Researcher: The target is a Uma2 family endonuclease from Gammaproteobacteria, possibly just one domain of it, and the binder is a 63-residue minibinder.

Target sequence: MRPFFQTHQKPMYERSNMSDTDSIENNAIDGEDEMGSLNHSTVQTNLAGWLKFKCDKKLAVMTELSLDISQYDLSEYRLDVKDELKPDVCAYINPPKVPDKEVDLLRVSQMPDLVIEILSPRQAISYLIRKVKAYFELGVKSCWLVVPSMEAIDIYSQPSQHKTFGISDTHLIDEVMEIQLPIQNVFSIINYP

Starting binder: DIKYKMKVPFSLDGKRYPNAEAYFDEDGNLVAVIAYDEDGNIAFITEFEDDDYWLEEFDEDDQ

Predicted complex (target, then binder):
């Protein structure tokens, strides 16, 4: 393989008046984004709350749980991670056993049944798609890829099979998890002056 | 009309608040978030409007 292909396309859109999060137009971060956003946090909270409190199926729901991937070779997915993946929301039908109250797990090796990843403003969607594929290799049964700017939820039942739901739908449906969710409340906008 | 609460991480203006509290009504709609700084003081409170608050409902608490 020869690294010959690059183009001299550096037009005038390199502006210094943008923040470092906006430093490269059309070049989103191809990796983990540790800087949160209001929309990302709001969507994450809406989904976790609904799954925990309103879902007919009893689920153990966690936000930002660290999953231990140290036993896996995920290099083919080119993820910006080392020993853990940290889904925005995850859910278990049969939750991990907690040893006892004096021992806390830093990373959980039992993979969730459902993982939800929410695109942050600076993050490349292609990175999340590779992450979804990695979750299926880990044994996750269903993955949601949520894109707040499009008000869309893409539900993967397999690495190459997914169905997209938007605000024109009344409910999203996850056939693998056997759950459904009213979709219009997922993308609630914070009303601040 | 708050029925549920949950501890969540929540971010605003590039700062992450790991122990924020989210409050939900009986339908599962997010109503408010309270975020705390490192000293445990309230850093901010958000509120979420619901255009459907015309409807009054009597539901049992799920406490």
């Amino acid at each position: 393989m020869r690294p010959f292909f690059q183009t001299h396309q550096k037009p005038m859109y390199e502006r210094s008046n943008m923040s470092d999060t906006d430093s490269i137009e059309n070049n989103a971060i191809d990796g983990e984004d540790e800087m949160g956003s209001l929309n990302h946090s709001t969507v994450q909270t809406n989904l976790a709350g609904w799954l925990k409190f309103k879902c007919d199926k009893k689920l153990a729901v966690m936000t930002e749980l660290s999953l231990d991937i140290s036993q896996y070779d995920l290099s083919e997915y080119r993820l910006d991670v080392k020993d853990e993946l940290k889904p925005d929301v995850c859910a278990y039908i049969n939750p991990p056993k907690v040893p006892d109250k004096e021992v806390d797990l830093l990373r959980v090796s039992q993979m969730p049944d459902l993982v939800i990843e929410i695109l942050s403003p600076r993050q490349a969607i292609s990175y999340l798609i590779r992450k979804v594929k990695a979750y299926f290799e880990l044994g996750v049964k269903s993955c949601w890829l949520v894109v707040p700017s499009m008000e869309a939820i893409d539900i993967y039942s397999q690495p190459s099979q997914h169905k997209t739901f938007g605000i024109s739908d009344t409910h999203l449906i996850d056939e693998v998890m056997e759950i459904q969710l009213p979709i219009q409340n997922v993308f609630s906008i914070i009303n601040y002056p | 009309d708050i029925k549920y609460k949950m501890k969540v991480p929540f971010s605003l203006d590039g700062k992450r608040y790991p122990n924020a509290e989210a409050y939900f009504d009986e339908d599962g709609n997010l109503v408010a978030v309270i975020a705390y700084d490192e000293d445990g003081n309230i850093a901010f409170i958000t509120e979420f409007e619901d255009d459907d608050y015309w409807l009054e409902e009597f539901d049992e608490d799920d406490q």

Where does the binder sit?

Modeller: Its strands and loops lie against a helical stretch of the target from about L38 to K54, also reaching T63, E64 and the C-terminal region. The structures and all effects on binding are computer predictions, with no laboratory measurement behind them.

Researcher: The starting binder is our working design. What happens with F10N/I45M? Binder F10, on strand 2, rests against target L38, S41 and T42, while I45 has no steady contact.

Modeller: The mutant ranks far worse and has no reliable pose. Small, polar asparagine probably cannot replace the ring's nonpolar surface, though I45M may contribute.

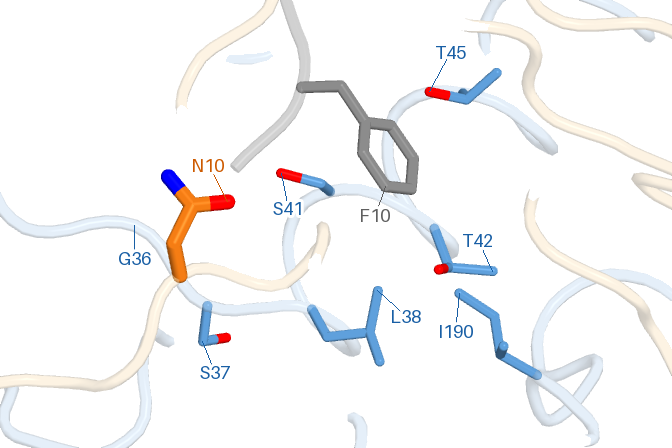
F10N overlaid on the earlier pose near target L38, S41 and T42, with the old side chain gray, the new one orange and target residues blue. In every panel, a dashed line is a polar contact in that particular model; the discussion ignores those that don't recur across predictions.

Researcher: And E26L? This binder loop residue hydrogen-bonds through its backbone to target K54.

Modeller: Predicted binding is weaker. The binder shifts, the leucine only grazes target F53, and binder F48 leaves target I190. The added nonpolar side chain seems to find little to cover.

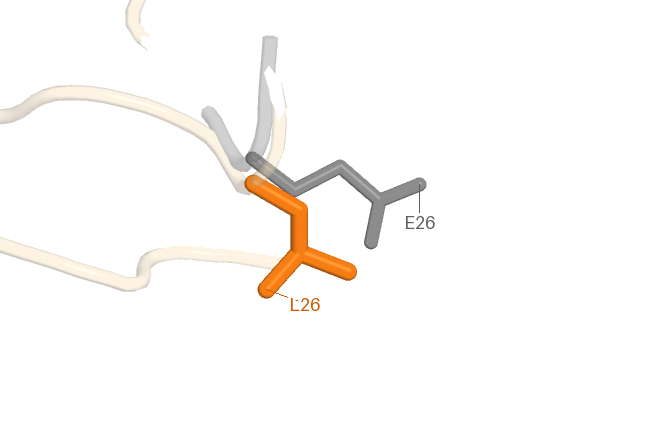
E26L with the old binder overlaid on the new pose and no target residue close enough to draw.

Researcher: In Y4T/E47Q, binder Y4 on strand 1 lies against target F53 and K54, and E47 brushes target I190 and N191.

Modeller: It ranks far worse, with no dependable placement. Threonine may be too short to cover the target's F53 ring, but the two mutations cannot be separated.

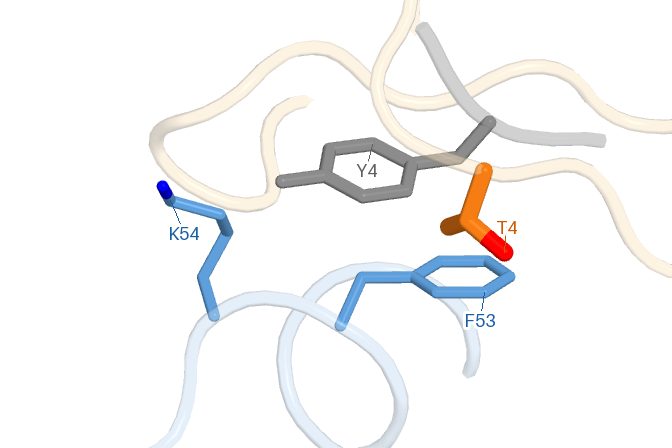
Y4T overlaid on the earlier pose beside target F53 and K54.

Researcher: What about N41D/E56T? Neither binder residue, one in a loop and one on strand 7, touches the target steadily.

Modeller: Predicted binding is stronger, and this becomes the working design. The new residues make no steady contact either, so the effect looks indirect. In a shifted pose, binder D13 forms a salt bridge with target R15, and binder G14 a backbone hydrogen bond with target G36. Binder Y53 meets target L38 as binder L12 leaves it.

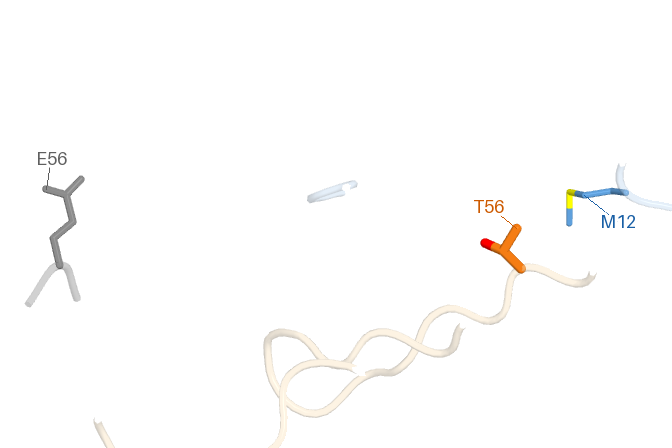
E56T near target M12, with the old binder overlaid on the new pose.

Researcher: Next is S11T/D27E. Binder S11 sits against target G36 and has a backbone hydrogen bond to target S41. D27 barely reaches target W50 and K54.

Modeller: That ranks far worse. Threonine keeps serine's contacts and adds target S37, while E27 skims target K54. However, the pose moves, breaking the binder's D13 and G14 bonds and pulling its F48 off target T42. Threonine's extra methyl might force the move, though D27E could also be responsible.

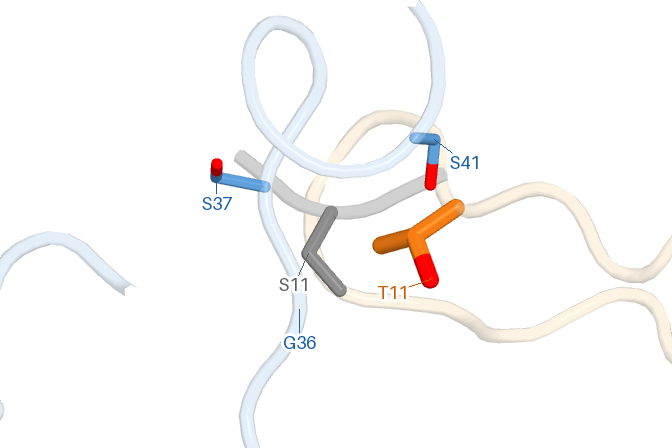
S11T with target G36, S37 and S41.

Researcher: How does R16H/F58V fare? Binder R16 forms a salt bridge with target E64, and F58 leans on target Q9 and K10.

Modeller: It ranks worse. The pose shifts, histidine hardly reaches target E64, and valine has no steady contact. Histidine is shorter than arginine and mostly uncharged, and valine lacks the broad ring, so either loss could matter.

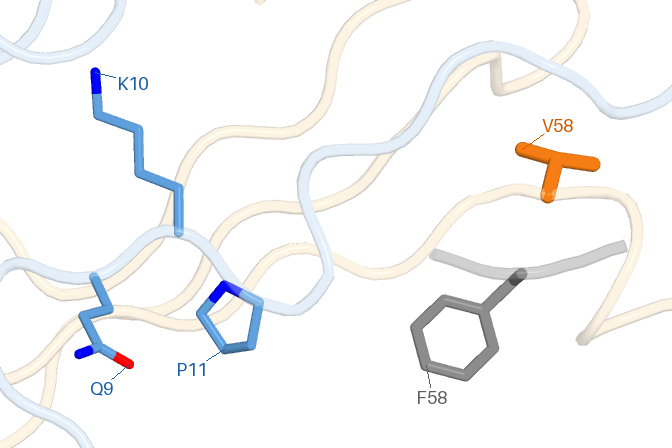
F58V with target Q9, K10 and P11.

Researcher: Take G28I/D51N, both in binder loops. G28 lightly touches target N46, W50 and K54. D51 contacts target S188 and has a backbone hydrogen bond to target N191.

Modeller: The pair ranks better and is carried forward. Isoleucine nestles against target W50, F53 and K54, and N51 has a backbone hydrogen bond to target N17. Binder E26 loses its bond to target K54, and binder F48 leaves target I189. Covering an aromatic patch that glycine left bare is a plausible gain, although D51N may share the credit.

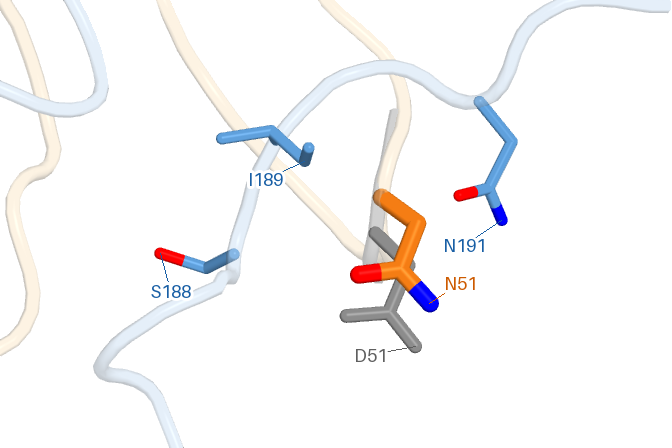
D51N with target S188, I189 and N191.

Researcher: Then L30I/E57Q? Binder L30 lies on target T45 and N46. E57, on strand 7, pairs its backbone with target M12 and Y13, also hydrogen-bonds to and rests on Y13, and forms a salt bridge with target R15.

Modeller: Predicted binding is weaker. Isoleucine slides to target T42 and T45, and glutamine holds no steady contact. Small packing gains elsewhere do not compensate. Removing the charge that paired with target R15 may loosen this strand, though L30I could contribute.

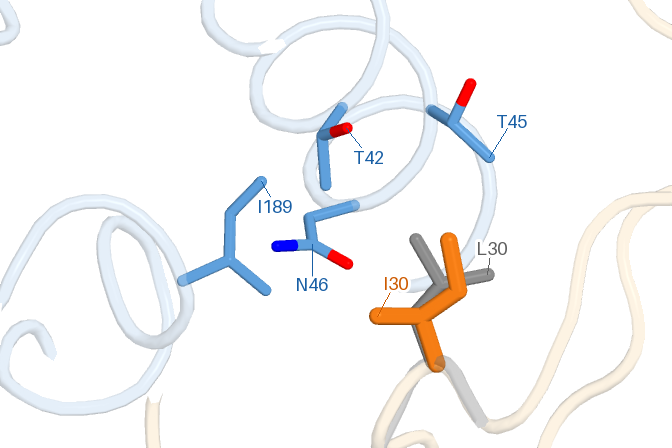
L30I with target T42, T45, N46 and I189.

Researcher: L30V/I34L changes that same leucine, along with binder I34, which touches target F5.

Modeller: This mutant ranks far worse. Valine only skims target T42, T45 and N46, L34 loses target F5, and the shifted pose takes binder V8 off target T45. Both replacements at position 30 branch close to the backbone and may fit less well than leucine, but neither appears alone.

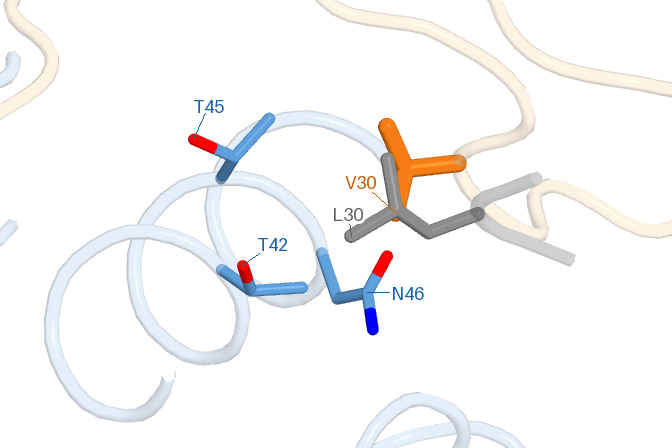
L30V with target T42, T45 and N46.

Researcher: What does E57D do by itself? The binder's glutamate engages target M12, Y13 and R15.

Modeller: Predicted binding is far weaker. Aspartate makes no steady contact, the pose shifts, and binder G14 loses target G36. The charge is unchanged and the side chain is one carbon shorter, which suggests that reach matters here.

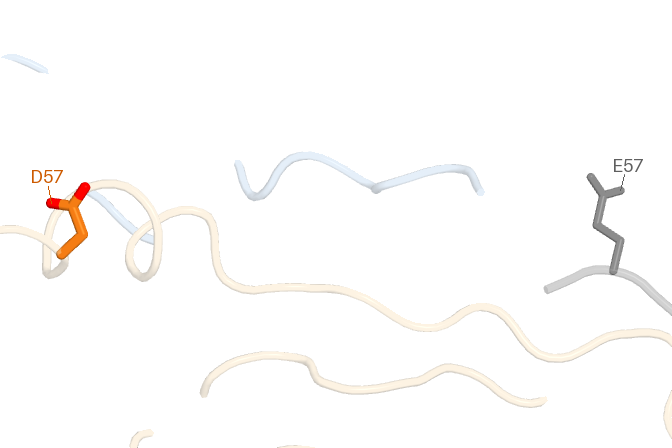
E57D with the old binder overlaid on the new pose and no target residue within drawing range.

Researcher: Consider P9I/F24Y. Binder P9 sits in a loop against target T63 and E64, and F24 on strand 4 covers target G49 and F53.

Modeller: It ranks far worse, and no trustworthy pose emerges. Proline may hold the loop in shape, or tyrosine's hydroxyl may not fit against the target helix. The pair cannot tell us which.

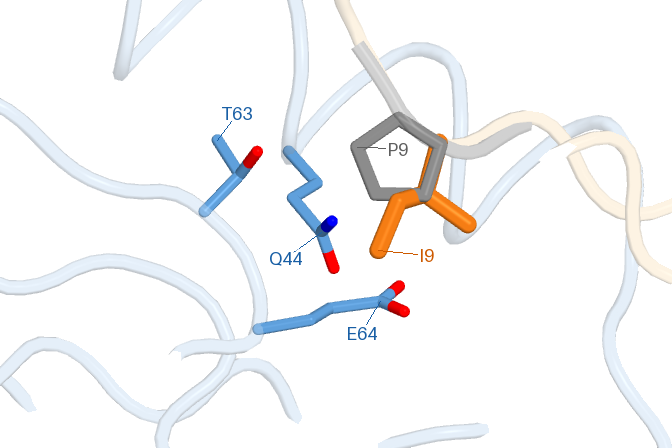
P9I overlaid on the earlier pose near target Q44, T63 and E64.

Researcher: And F10L/E49Q? Binder F10 covers target L38, S41 and T42, whereas E49 has no steady partner.

Modeller: The ranking is far worse. Leucine just brushes target S41, and Q49 stays out of contact. Binder L12 moves onto target S37 and L38, while binder F48 leaves target T42. Being nonpolar may not suffice at position 10 without the ring's size, though E49Q is also present.

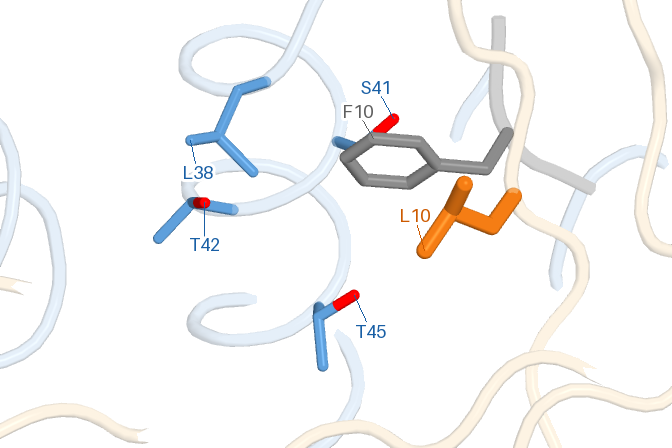
F10L with target L38, S41, T42 and T45.

Researcher: D27W/E57D combines two loop and strand mutations. Binder D27 now has no steady contact, and E57 holds target M12, Y13 and R15.

Modeller: It ranks worse. Tryptophan finds no steady partner, and in the shifted pose aspartate merely grazes target K54. Losing the glutamate's contacts again seems the likely cause. The contacts do not explain why the drop is smaller than with E57D alone.

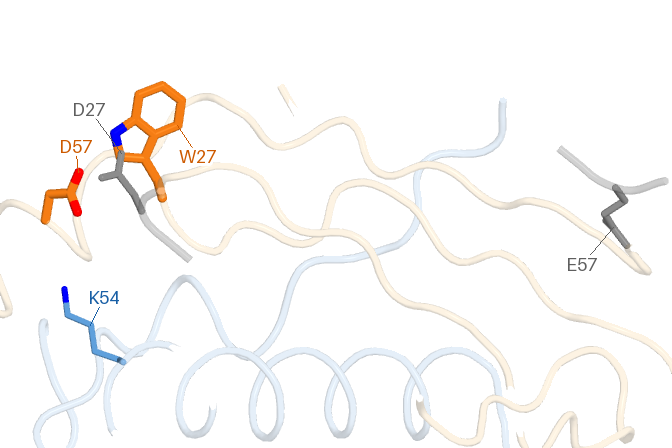
D27W/E57D with target K54, the old binder overlaid on the new pose.

Researcher: What of F58Y? The binder's ring lies along target T7, Q9, K10 and P11.

Modeller: Predicted binding is about the same, so the working design stays. Tyrosine keeps target Q9, K10 and P11. The retained ring apparently does the same job, with no clear benefit from the hydroxyl.

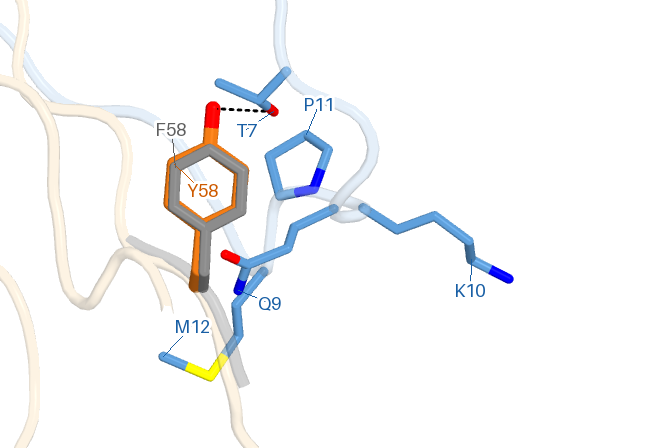
F58Y with target T7, Q9, K10, P11 and M12.

Researcher: And Y23N, where the binder's strand 4 tyrosine touches target F5?

Modeller: The ranking is essentially unchanged, and the mutation is not kept. Asparagine loses the contact, so this aromatic pairing probably contributes little.

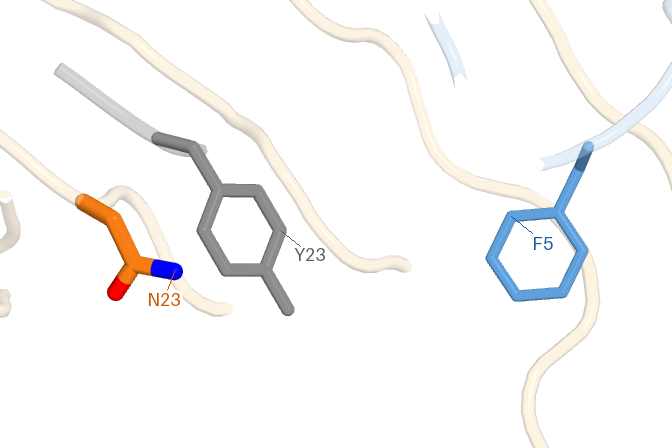
Y23N with target F5.

Researcher: How about F10S alone, at the binder position that covers target L38, S41 and T42?

Modeller: Predicted binding is far weaker. Serine scarcely touches target S41, and gains by binder F24 on target T45 and binder F48 on target I189 do not make up for it. This isolates position 10, and agrees with the asparagine and leucine mutants in suggesting that the patch needs a large ring.

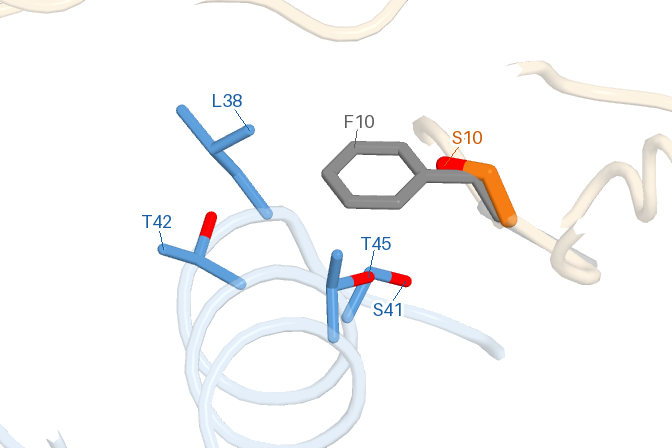
F10S with target L38, S41, T42 and T45.

Researcher: What happens with Y53E? Binder Y53, on strand 7, hydrogen-bonds to the backbone of target S16 and rests against target S16, N17 and L38.

Modeller: The mutant ranks far worse. Glutamate makes no steady contact, the pose changes, and binder G14 loses target G36. Tyrosine offers both a nonpolar face for target L38 and a hydrogen-bond donor, and a charged glutamate probably replaces neither.

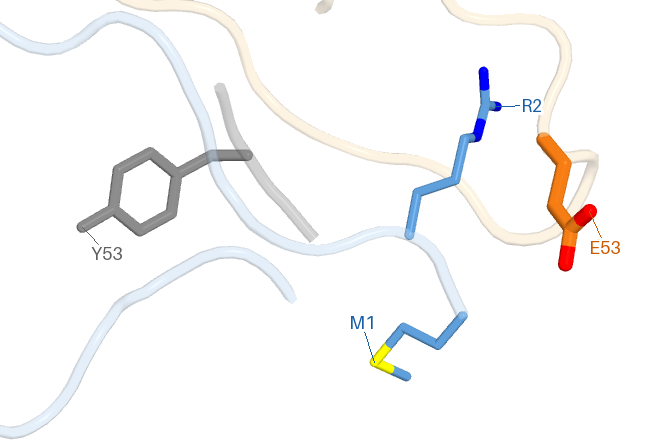
Y53E with target M1 and R2, the old binder overlaid on the new pose.

Researcher: And D52E? This binder residue on strand 7 only brushes target N17 and I190.

Modeller: It ranks better and becomes the working design. Glutamate has no steady contact itself. Binder I28 gains a backbone hydrogen bond to target N185, binder F48 trades target T42 for I189, and binder G14 loses target G36. The benefit seems indirect, and the contacts do not settle its cause.

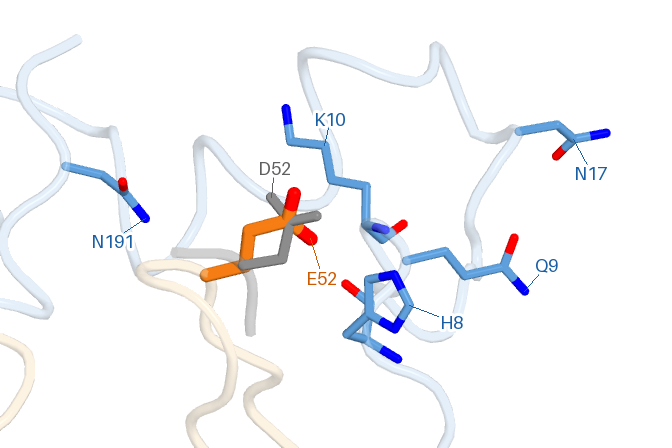
D52E with target H8, Q9, K10, N17 and N191.

Researcher: Which design comes out best overall?

Modeller: The one carrying G28I/N41D/D51N/D52E/E56T. It ranks far better than the start, and its interface is confidently predicted.

Final binder: DIKYKMKVPFSLDGKRYPNAEAYFDEDINLVAVIAYDEDGDIAFITEFEDNEYWLTEFDEDDQ

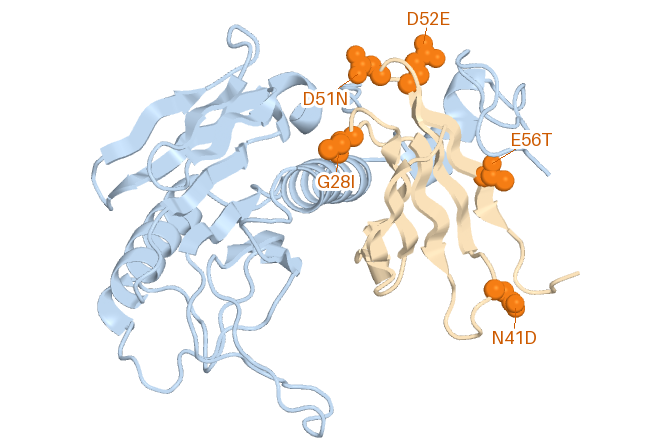
The final complex, with the target pale blue, the binder pale orange and side chains that differ from the start as orange spheres.

Researcher: So what does this target want from a binder?

Modeller: The predictions favor broad nonpolar coverage of its helical face. The clearest needs are phenylalanine at binder position 10, over target L38, S41 and T42, and tyrosine at 53, also on target L38. Binder Y4, M6, F24 and I28 gather around target F53, with V8 and L30 on target T45. Binder P9, S11 and R16 look worth keeping, the arginine for its salt bridge to target E64. Evidence for positions 4, 9, 11, 16, 24, 28 and 30 comes only from paired mutations, and 6 and 8 are untested.

Glutamate is favored at binder 57, although its contacts are not among those steady in the final pose. Binder 58 accepts phenylalanine or tyrosine, and 23 tolerates losing its ring. The predictions argue against shrinking binder F10, shortening E57, putting an acid at 53 or leucine at 26. They also suggest looking beyond direct contacts, since mutations with no steady target partner can improve the ranking.